The starting design is a 68-residue minibinder aimed at the PilT protein domain protein from Micrococcales, and it sits on the target through its second, third and fourth helices and the loop after the second. Every pose and every effect described here is a structural model's likely answer, not a measured one, and none has been checked at the bench.

Target sequence: MNESKSPTPVERRGYLVDNSVLQKLSRSANIQRRFAEITNTYPIYTCPPQVLEYCWSARNPAEYAELRRDMDLYTPAGIAPEQSAILDIHQALWDKGLMRGAGNADVLIAAYALANDLTLLTADHDFEHIQRALGHGILRQEYVAEQSDPPG

Starting design: MSKAEEYIKKLLAKGDNPIEKALNGELLTDSELIRLFETQIKLLYYIGDTERADKLVKNFKEIINKIQ

The two are predicted to dock like this:
């Protein structure tokens, strides 16, 4: 069966998940629907800064172990960004006067998305400042709303 | 055929997948949410990431045993 290995040219394949999605996943049918579509079709990944923030919410050692186990359902992104790549995102924010719109954790998470060529899945708007600073088409992100239907 | 591929075939043969429930807008239970990850193993093998797929198989089995 083995000719040249089945090519896996990953054309913008896979998602890096942000904690705003995970924190709302159990209570939002709209986020669950999109999450189900994604996980059925694309690999979904985590990264160290996001995992650290996820586990940081623990209130005791038993809860920490549970949160860490939750992350075992996900695949870690395989490529750590270079220091210069992280600082280039910071520089872009400074150049645009947007530093107050993005925290260091968001910068690190965005750097992981870029290094691994992943689409960032998020349920808030925090990464829009980074996207603006980098320029259109650089950071791919998909926003999923907790609620799909407007009133009425 | 690797052990991981056999595991995936067994999971798919069960035919129990909550994806349609989520697509219909119904809220999933925690155990149903965990079941969404069954296809992630297949996808990782398909893209050639065997090391991560094997680890995910191991982790998934441990979590399922703890739930049951």
């Amino acid at each position: 069966m083995n000719e040249s290995k089945s090519p896996t040219p990953v054309e913008r394949r896979g998602y890096l998940v942000d904690n705003s999605v995970l924190q709302k996943l159990s209570r939002s049918a709209n986020i669950q629907r999109r999450f189900a579509e994604i996980t059925n079709t694309y690999p979904i990944y985590t990264c160290p800064p996001q995992v650290l923030e996820y586990c940081w919410s623990a209130r005791n050692p038993a809860e920490y172990a549970e949160l860490r186990r939750d992350m075992d359902l996900y695949t870690p992104a395989g490529i750590a960004p270079e220091q210069s790549a992280i600082l280039d995102i910071h520089q872009a924010l400074w150049d645009k006067g947007l530093m107050r719109g993005a925290g260091n954790a968001d910068v690190l998470i965005a750097a992981y998305a870029l290094a691994n060529d992943l689409t960032l899945l998020t349920a808030d708007h925090d990464f829009e400042h980074i996207q603006r600073a980098l320029g259109h088409g650089i950071l791919r992100q998909e926003y999923v709303a907790e609620q799909s239907d407007p009133p009425g | 055929m690797s052990k991981a591929e056999e595991y995936i075939k067994k999971l798919l043969a069960k035919g129990d997948n909550p994806i349609e429930k989520a697509l219909n807008g119904e809220l999933l239970t925690d155990s149903e949410l965990i079941r969404l990850f069954e296809t992630q193993i297949k996808l990782l093998y398909y893209i050639g990431d065997t090391e991560r797929a094997d680890k995910l198989v191991k982790n998934f089995k441990e979590i399922i045993n703890k739930i049951q």

In the modelled complex, the binder's loop residue Leu27 covers target Arg27, Ser28 and Ala29, while Leu28 packs on target Gln32 and hydrogen-bonds to it through its own backbone. On helix 3, Leu33 packs against target Leu25, Ser26 and Gln32, Phe37 against target Phe35, Leu73 and Tyr74, and Leu43 against target Thr41 and Tyr42. Helix 4 brings Leu56 and Ile63 onto target Leu73, and Asn59 onto target Asp72. Helix 2 adds Ile19 on target Asn40 and Leu23 on target Glu37. This design is the first template.

Candidate 1 carries T39S, L56K and N59R, and the combination is computed to be strongly unfavorable. The model finds no placement it trusts, so only the old contacts can be read: Thr39 hydrogen-bonds to the backbone of target Thr39, Leu56 packs on target Leu73, and Asn59 hydrogen-bonds to the backbone of target Asp72. A likely contributor is L56K, which puts a charge where a hydrophobic side chain meets a leucine. The template stays.

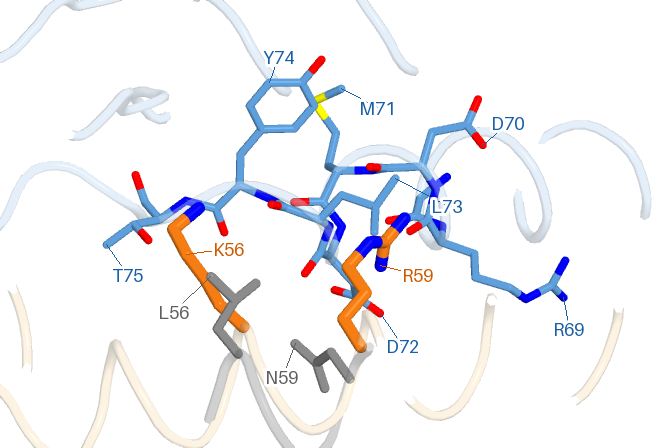
L56K and N59R on binder helix 4, old side chains gray and new ones orange, near target residues Asp70, Asp72, Leu73 and Thr75 in blue. The close-ups each come from a single predicted structure, whose polar contacts are dashed; the discussion ignores those that don't recur across predictions.

Candidate 2 combines I19M, L23I, L33Q and R52Y. It too is computed to be strongly unfavorable, again without a dependable pose. Ile19 touches target Asn40, Leu23 target Glu37, and Arg52 target Thr75. Leu33 sits on target Leu25, Ser26 and Gln32, and L33Q probably weakens that seat by swapping a hydrophobic side chain for a polar one. The four effects cannot be separated, and the template is unchanged.

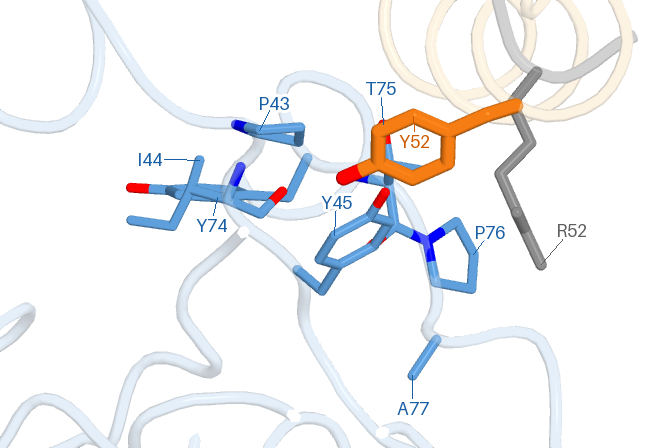
R52Y on binder helix 4, with target residues Pro43, Tyr45, Tyr74, Thr75 and Pro76.

Candidate 3 brings I19S, T39S and I47R, and is computed to be favorable by a plain margin. It becomes the template. Ile19 only packs on target Asn40, whereas Ser19 hydrogen-bonds to it. Ser39 gives up the bond to the backbone of target Thr39 and instead bonds to and packs on Asn40. Arg47 makes only slight contact with target Pro43 and Tyr45, and the binder's Phe60 now packs on target Leu73. Small hydroxyl side chains plausibly suit the polar Asn40, though no candidate tests these mutations singly.

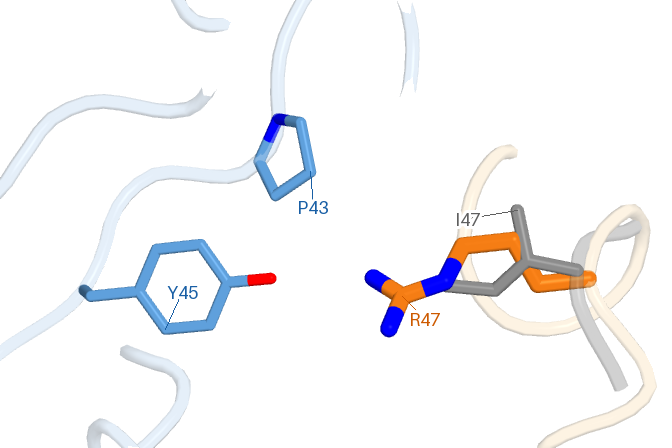
I47R on binder helix 3, with target residues Pro43 and Tyr45.

Candidate 4 makes N17T, L27T and Y46N, and the computed effect is strongly unfavorable. Positions 17 and 46 have no steady contact with the target before or after. Leu27 covers target Arg27, Ser28 and Ala29, but Thr27 only grazes Ser26, probably because threonine is smaller and less hydrophobic. The binder shifts: Leu44 gains target Pro43 and Leu56 gains Tyr74, while Leu33 loses Gln32, Phe37 loses Phe35 and Gln40 loses Thr39. Candidate 3 remains the template.

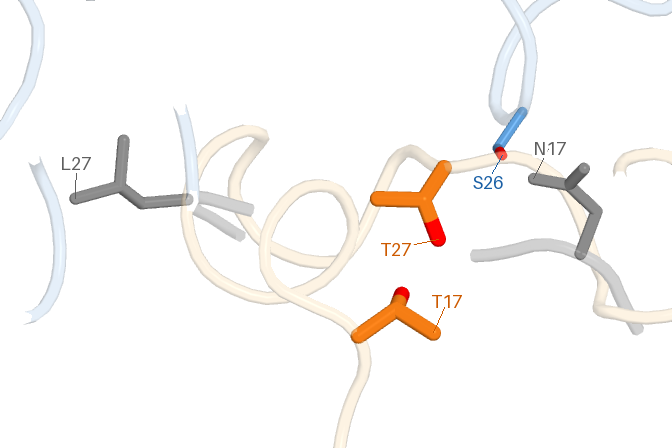
L27T and N17T in the binder, with target residue Ser26.

Candidate 5 tries S19I, L27K and L43I, and is computed to be strongly unfavorable, with no credible pose. S19I removes the hydrogen bond to target Asn40, and L43I alters a side chain that packs on target Tyr42 and Pro43. L27K trades a hydrophobic contact for a positive charge beside target Arg27, which likely hurts. The template holds.

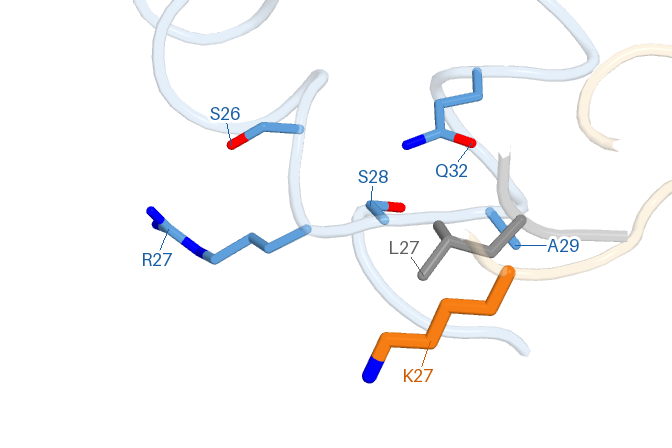
L27K in the binder loop, with target residues Ser26, Arg27, Ser28, Ala29 and Gln32.

Candidate 6 introduces L23F, E26A, R47K and R52Q; the prediction is strongly unfavorable. Locally, Lys47 packs on target Pro43 and Gln52 on Thr75, where the arginines before them make only light contact. Residue 26 makes marginal contact either way. But Phe23 loses target Glu37, and as the pose shifts, Ser19 loses Asn40 and Leu27 loses Arg27 and Ser28. New contacts from Leu36 and Ser39 to target Thr39 seemingly do not make up for this. The template is kept.

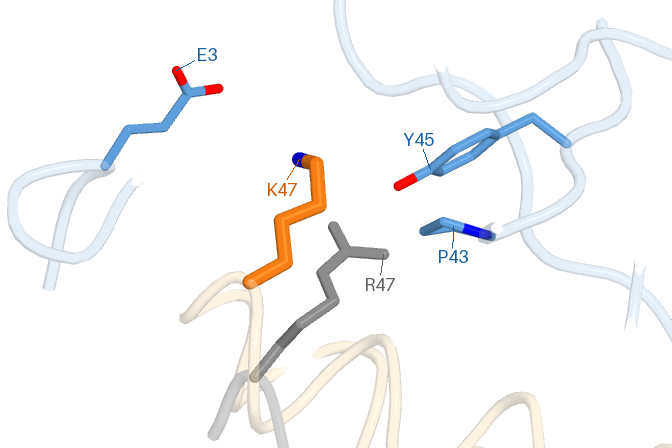
R47K on binder helix 3, with target residues Glu3, Pro43 and Tyr45.

Candidate 7 holds L27E, L28T, L43F and I63R, and is computed to be strongly unfavorable; the model cannot place it with confidence. The first three disturb hydrophobic side chains that cover target Arg27 to Ala29, Gln32, and Tyr42 with Pro43. Ile63 packs on target Arg69 and Leu73, so I63R probably sets two positive charges against each other. The template does not change.

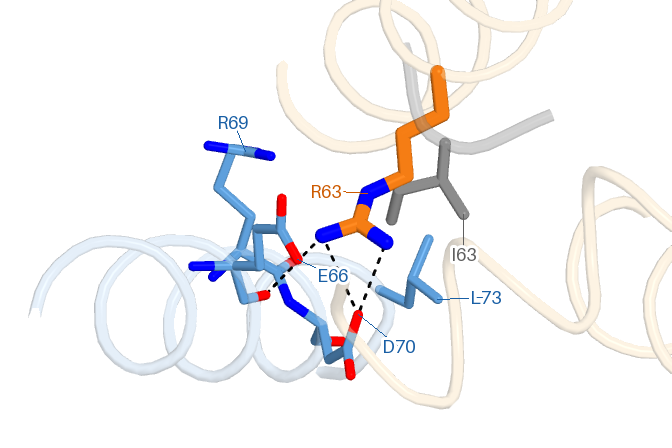
I63R on binder helix 4, with target residues Glu66, Arg69, Asp70 and Leu73.

Candidate 8 contains A22Q, F37Y and L43A, a set computed to be strongly unfavorable, and its pose is not reliable. Ala22 lies only lightly against target Gln32, Arg33 and Ala36, while Leu43 packs on Tyr42 and Pro43. Phe37 is surrounded by target Phe35, Leu73 and Tyr74, and F37Y may suffer from bringing a polar hydroxyl into that largely hydrophobic site. Candidate 3 is still the template.

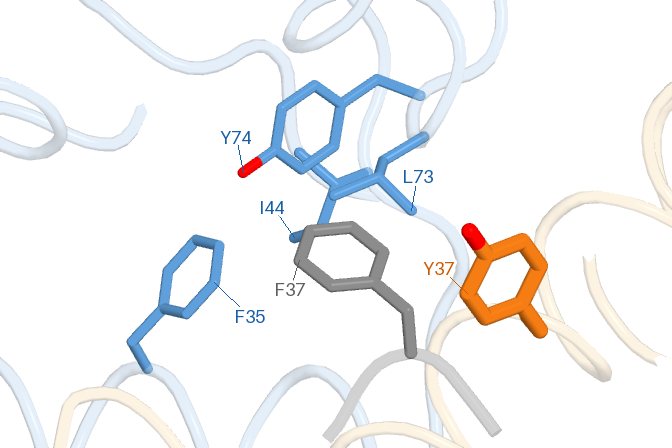
F37Y on binder helix 3, with target residues Phe35, Ile44, Leu73 and Tyr74.

Candidate 9 carries L23I, L27F, L56Q and N59R, and is computed to be strongly favorable, so it takes over as the template. Ile23 keeps the contact with target Glu37. Phe27 still covers Arg27, Ser28 and Ala29 and extends to Gln32. Gln56 keeps packing on Leu73, adds Tyr74, and hydrogen-bonds to the backbone of both and to Thr75. Arg59 forms salt bridges with target Glu66 and Asp70, outweighing, it seems, its closeness to Arg69; the binder's Glu62 now pairs with that arginine. Gln40 loses Ile44 and Phe60 loses Leu73. Opposite charges on helix 4 are a likely part of the gain, but the four mutations arrive together and cannot be ranked.

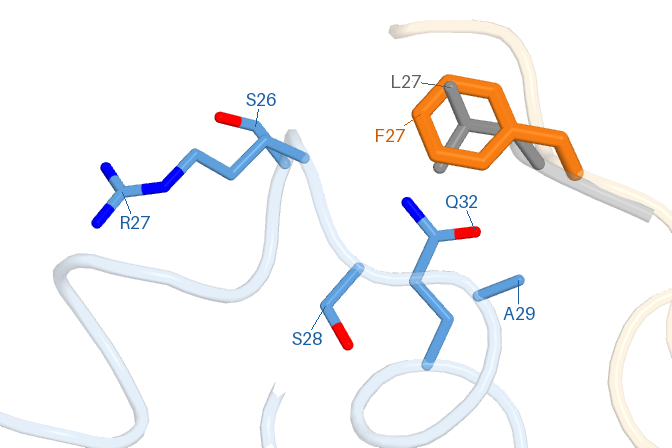
L27F in the binder loop, with target residues Ser26, Arg27, Ser28, Ala29 and Gln32.

Candidate 10 tests I23T, F27H, I63W and K66R. The result is computed to be strongly unfavorable, and no trustworthy pose emerges. Ile23 packs on target Glu37 and Ile63 on Leu73, while Lys66 now pairs with target Glu66, a charge that K66R preserves. F27H replaces a hydrophobic ring with a more polar one over target Arg27 to Ala29 and Gln32, which may account for some of the loss. The template stands.

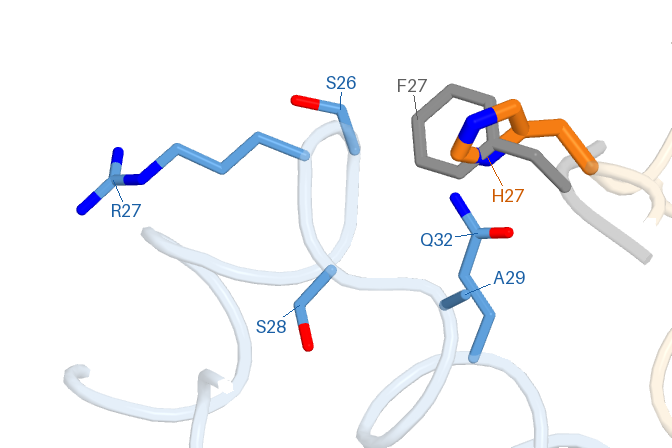
F27H in the binder loop, with target residues Ser26, Arg27, Ser28, Ala29 and Gln32.

Candidate 11 changes K14R, K58E and I67L, and is computed to be strongly unfavorable. None of the three positions has a steady contact with the target in the template, and the model offers no sound pose for the variant. The contacts therefore do not explain the result. Candidate 9 continues as the template.

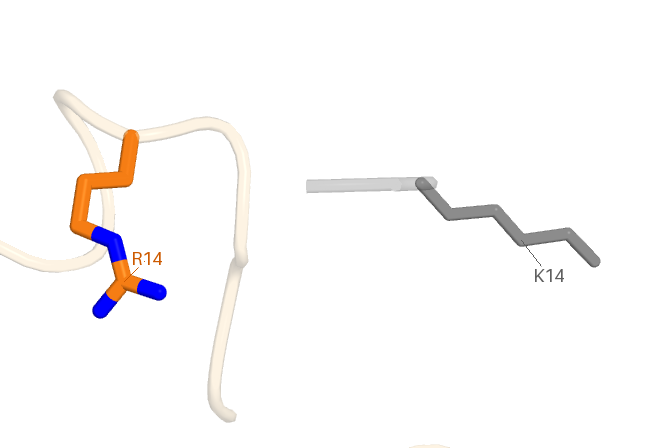
K14R on binder helix 1, with no target residue close enough to be drawn.

Candidate 12 joins S19D, L28N, L33K and F37P, and the outcome is computed to be strongly unfavorable, with the pose unresolved. Ser19 hydrogen-bonds to target Asn40, Leu28 packs on Gln32, and Phe37 fills the site formed by Phe35, Leu73 and Tyr74. L33K probably costs binding in the model by placing a charge beside target Leu25. The template is retained.

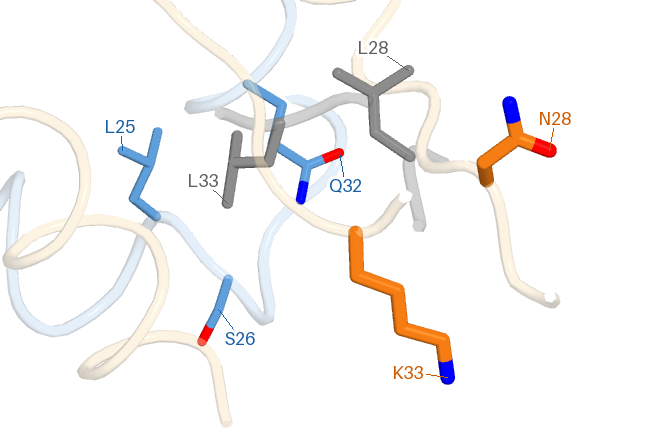
L33K and L28N in the binder, with target residues Leu25, Ser26 and Gln32.

Candidate 13 has S19I, I23L, L43Q and Q56L, and is computed to be strongly unfavorable, with nothing firm to read in its pose. Ile23 packs on target Glu37 and Leu43 on Tyr42 and Pro43. S19I and Q56L both replace polar side chains with hydrophobic ones, likely giving up the hydrogen bonds to target Asn40, to Thr75, and to the backbone of Leu73 and Tyr74. The template remains as it is.

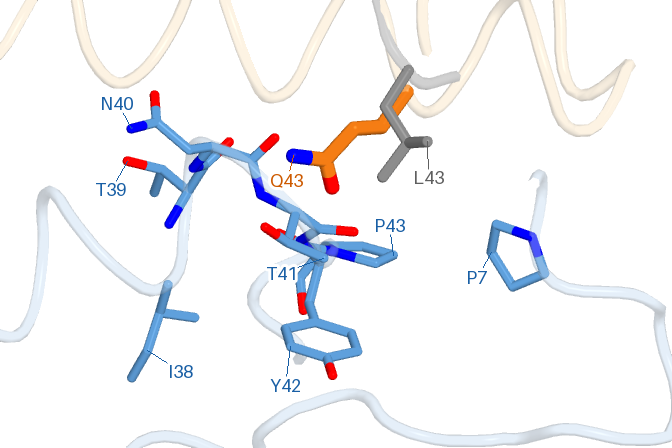
L43Q on binder helix 3, with target residues Thr39, Asn40, Thr41, Tyr42 and Pro43.

Candidate 14 combines F27P, L33K and R59N, and is computed to be strongly unfavorable; its placement is uncertain. Phe27 and Leu33 between them cover target Leu25 through Ala29 and Gln32. R59N removes the positive charge that pairs with target Glu66 and Asp70, a probable loss. The template carries on.

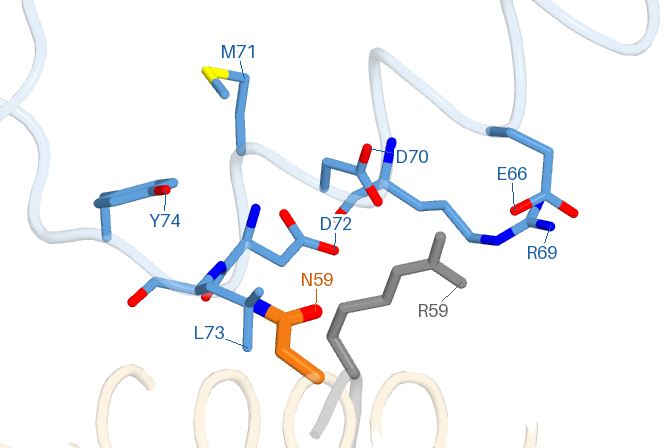
R59N on binder helix 4, with target residues Glu66, Arg69, Asp70, Asp72 and Leu73.

Candidate 15 includes F27P, R47S, Q56I and R59D. Computed to be strongly unfavorable, it also lacks a convincing pose. Arg47 only skims target Arg12, Pro43 and Tyr45, but Phe27 and Gln56 are both well engaged. R59D likely does harm by turning a negative charge toward target Glu66 and Asp70. The template is the same as before.

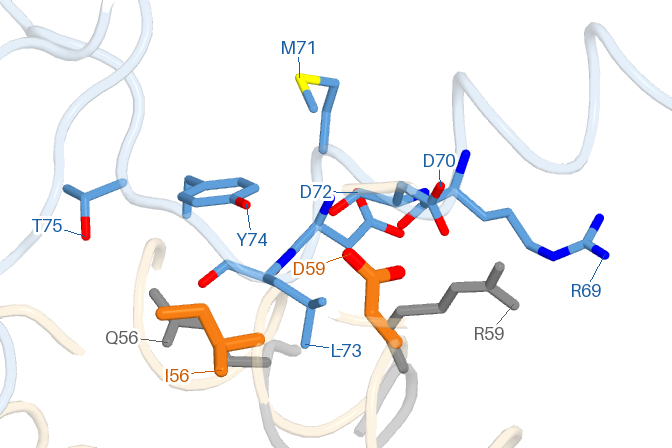
R59D and Q56I on binder helix 4, with target residues Asp70, Asp72, Leu73, Tyr74 and Thr75.

Candidate 16 swaps in I23F, R52E and Q56H, and is computed to be unfavorable, by a plain rather than a large margin. The pose can be read. Phe23 keeps target Glu37 and adds Ala36, and Ser39 packs on Asn40. His56 keeps its packing and its bonds to the backbone of Leu73 and Tyr74 but loses Thr75. Glu52 still packs on Thr75, yet loses Pro76 and the bond to the backbone of Tyr74, perhaps because it is shorter than arginine. Phe27 also loses Gln32. The template stays in place.

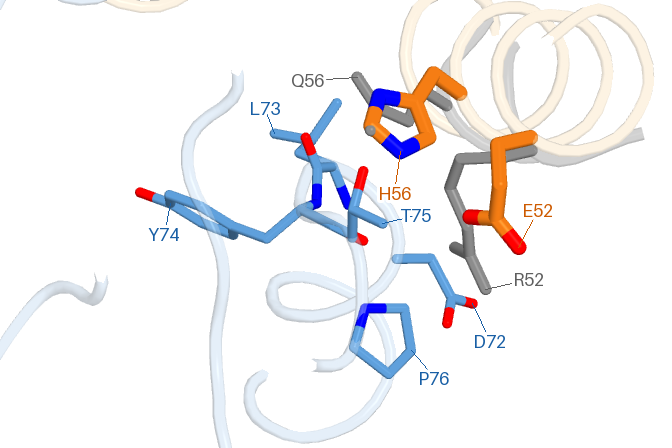
Q56H and R52E on binder helix 4, with target residues Asp72, Leu73, Tyr74, Thr75 and Pro76.

Candidate 17 applies F27K, L43M, R47L and Q56L, and is computed to be strongly unfavorable. Met43 packs on target Arg12, Thr41 and Tyr42, and Leu47 on Arg12 and Pro43; Leu36 gains Phe35 and Gln40 gains Ile44. Against that, Lys27 keeps only Arg27, Leu56 keeps only Leu73, Ser19 loses Asn40, and Arg52 loses Pro76 and its bond to the backbone of Tyr74. The added hydrophobic contact probably does not repay the lost hydrogen bonds. The template is not replaced.

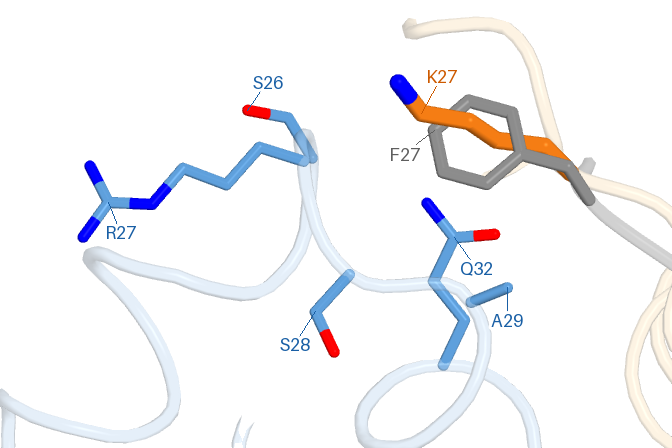
F27K in the binder loop, with target residues Ser26, Arg27, Ser28, Ala29 and Gln32.

The best design overall is candidate 9, computed to be strongly favorable against the starting design. It carries I19S, L23I, L27F, T39S, I47R, L56Q and N59R.

Best design: MSKAEEYIKKLLAKGDNPSEKAINGEFLTDSELIRLFESQIKLLYYRGDTERADKQVKRFKEIINKIQ

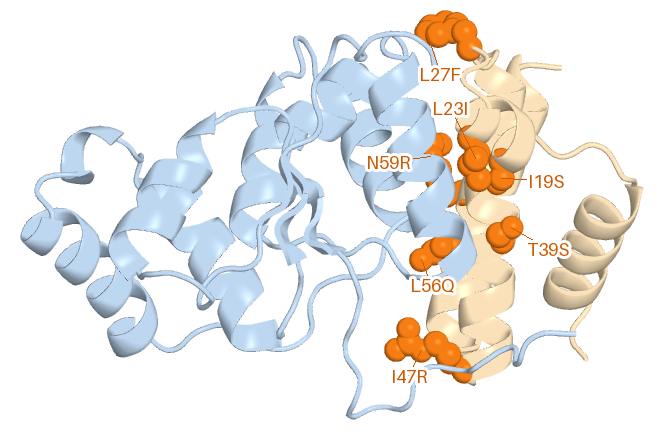
The whole complex, target pale blue and binder pale orange, with the side chains that differ from the starting design as orange spheres.

For this target, the predictions favor a hydrophobic core ringed by polar and charged contacts. At binder position 27 they favor a large hydrophobic side chain, with phenylalanine in the best design; threonine, lysine, glutamate, histidine and proline all appear in losing sets. Leu28, Leu33, Phe37, Leu43 and Ile63 are best left alone, since every set that alters one of them loses, even when the replacement is also hydrophobic. Position 23 tolerates leucine or isoleucine against target Glu37.

Around that core, the predictions favor serine at 19 and 39 near target Asn40, and arginine at 52 near Tyr74 to Pro76. At 56, glutamine can serve Leu73, Tyr74 and Thr75 together, which leucine, isoleucine, lysine and histidine do not match in the sets tried. At 59, arginine suits target Glu66 and Asp70, though it also appears in losing candidate 1, so its company matters. Avoid negative charge at 59 and positive charge at 63, beside target Arg69. Nearly all of this rests on mutations made together, so each position's share remains a matter of inference, and the loss from changing positions 14, 58 and 67, away from the target, is a reminder that contacts alone do not account for everything.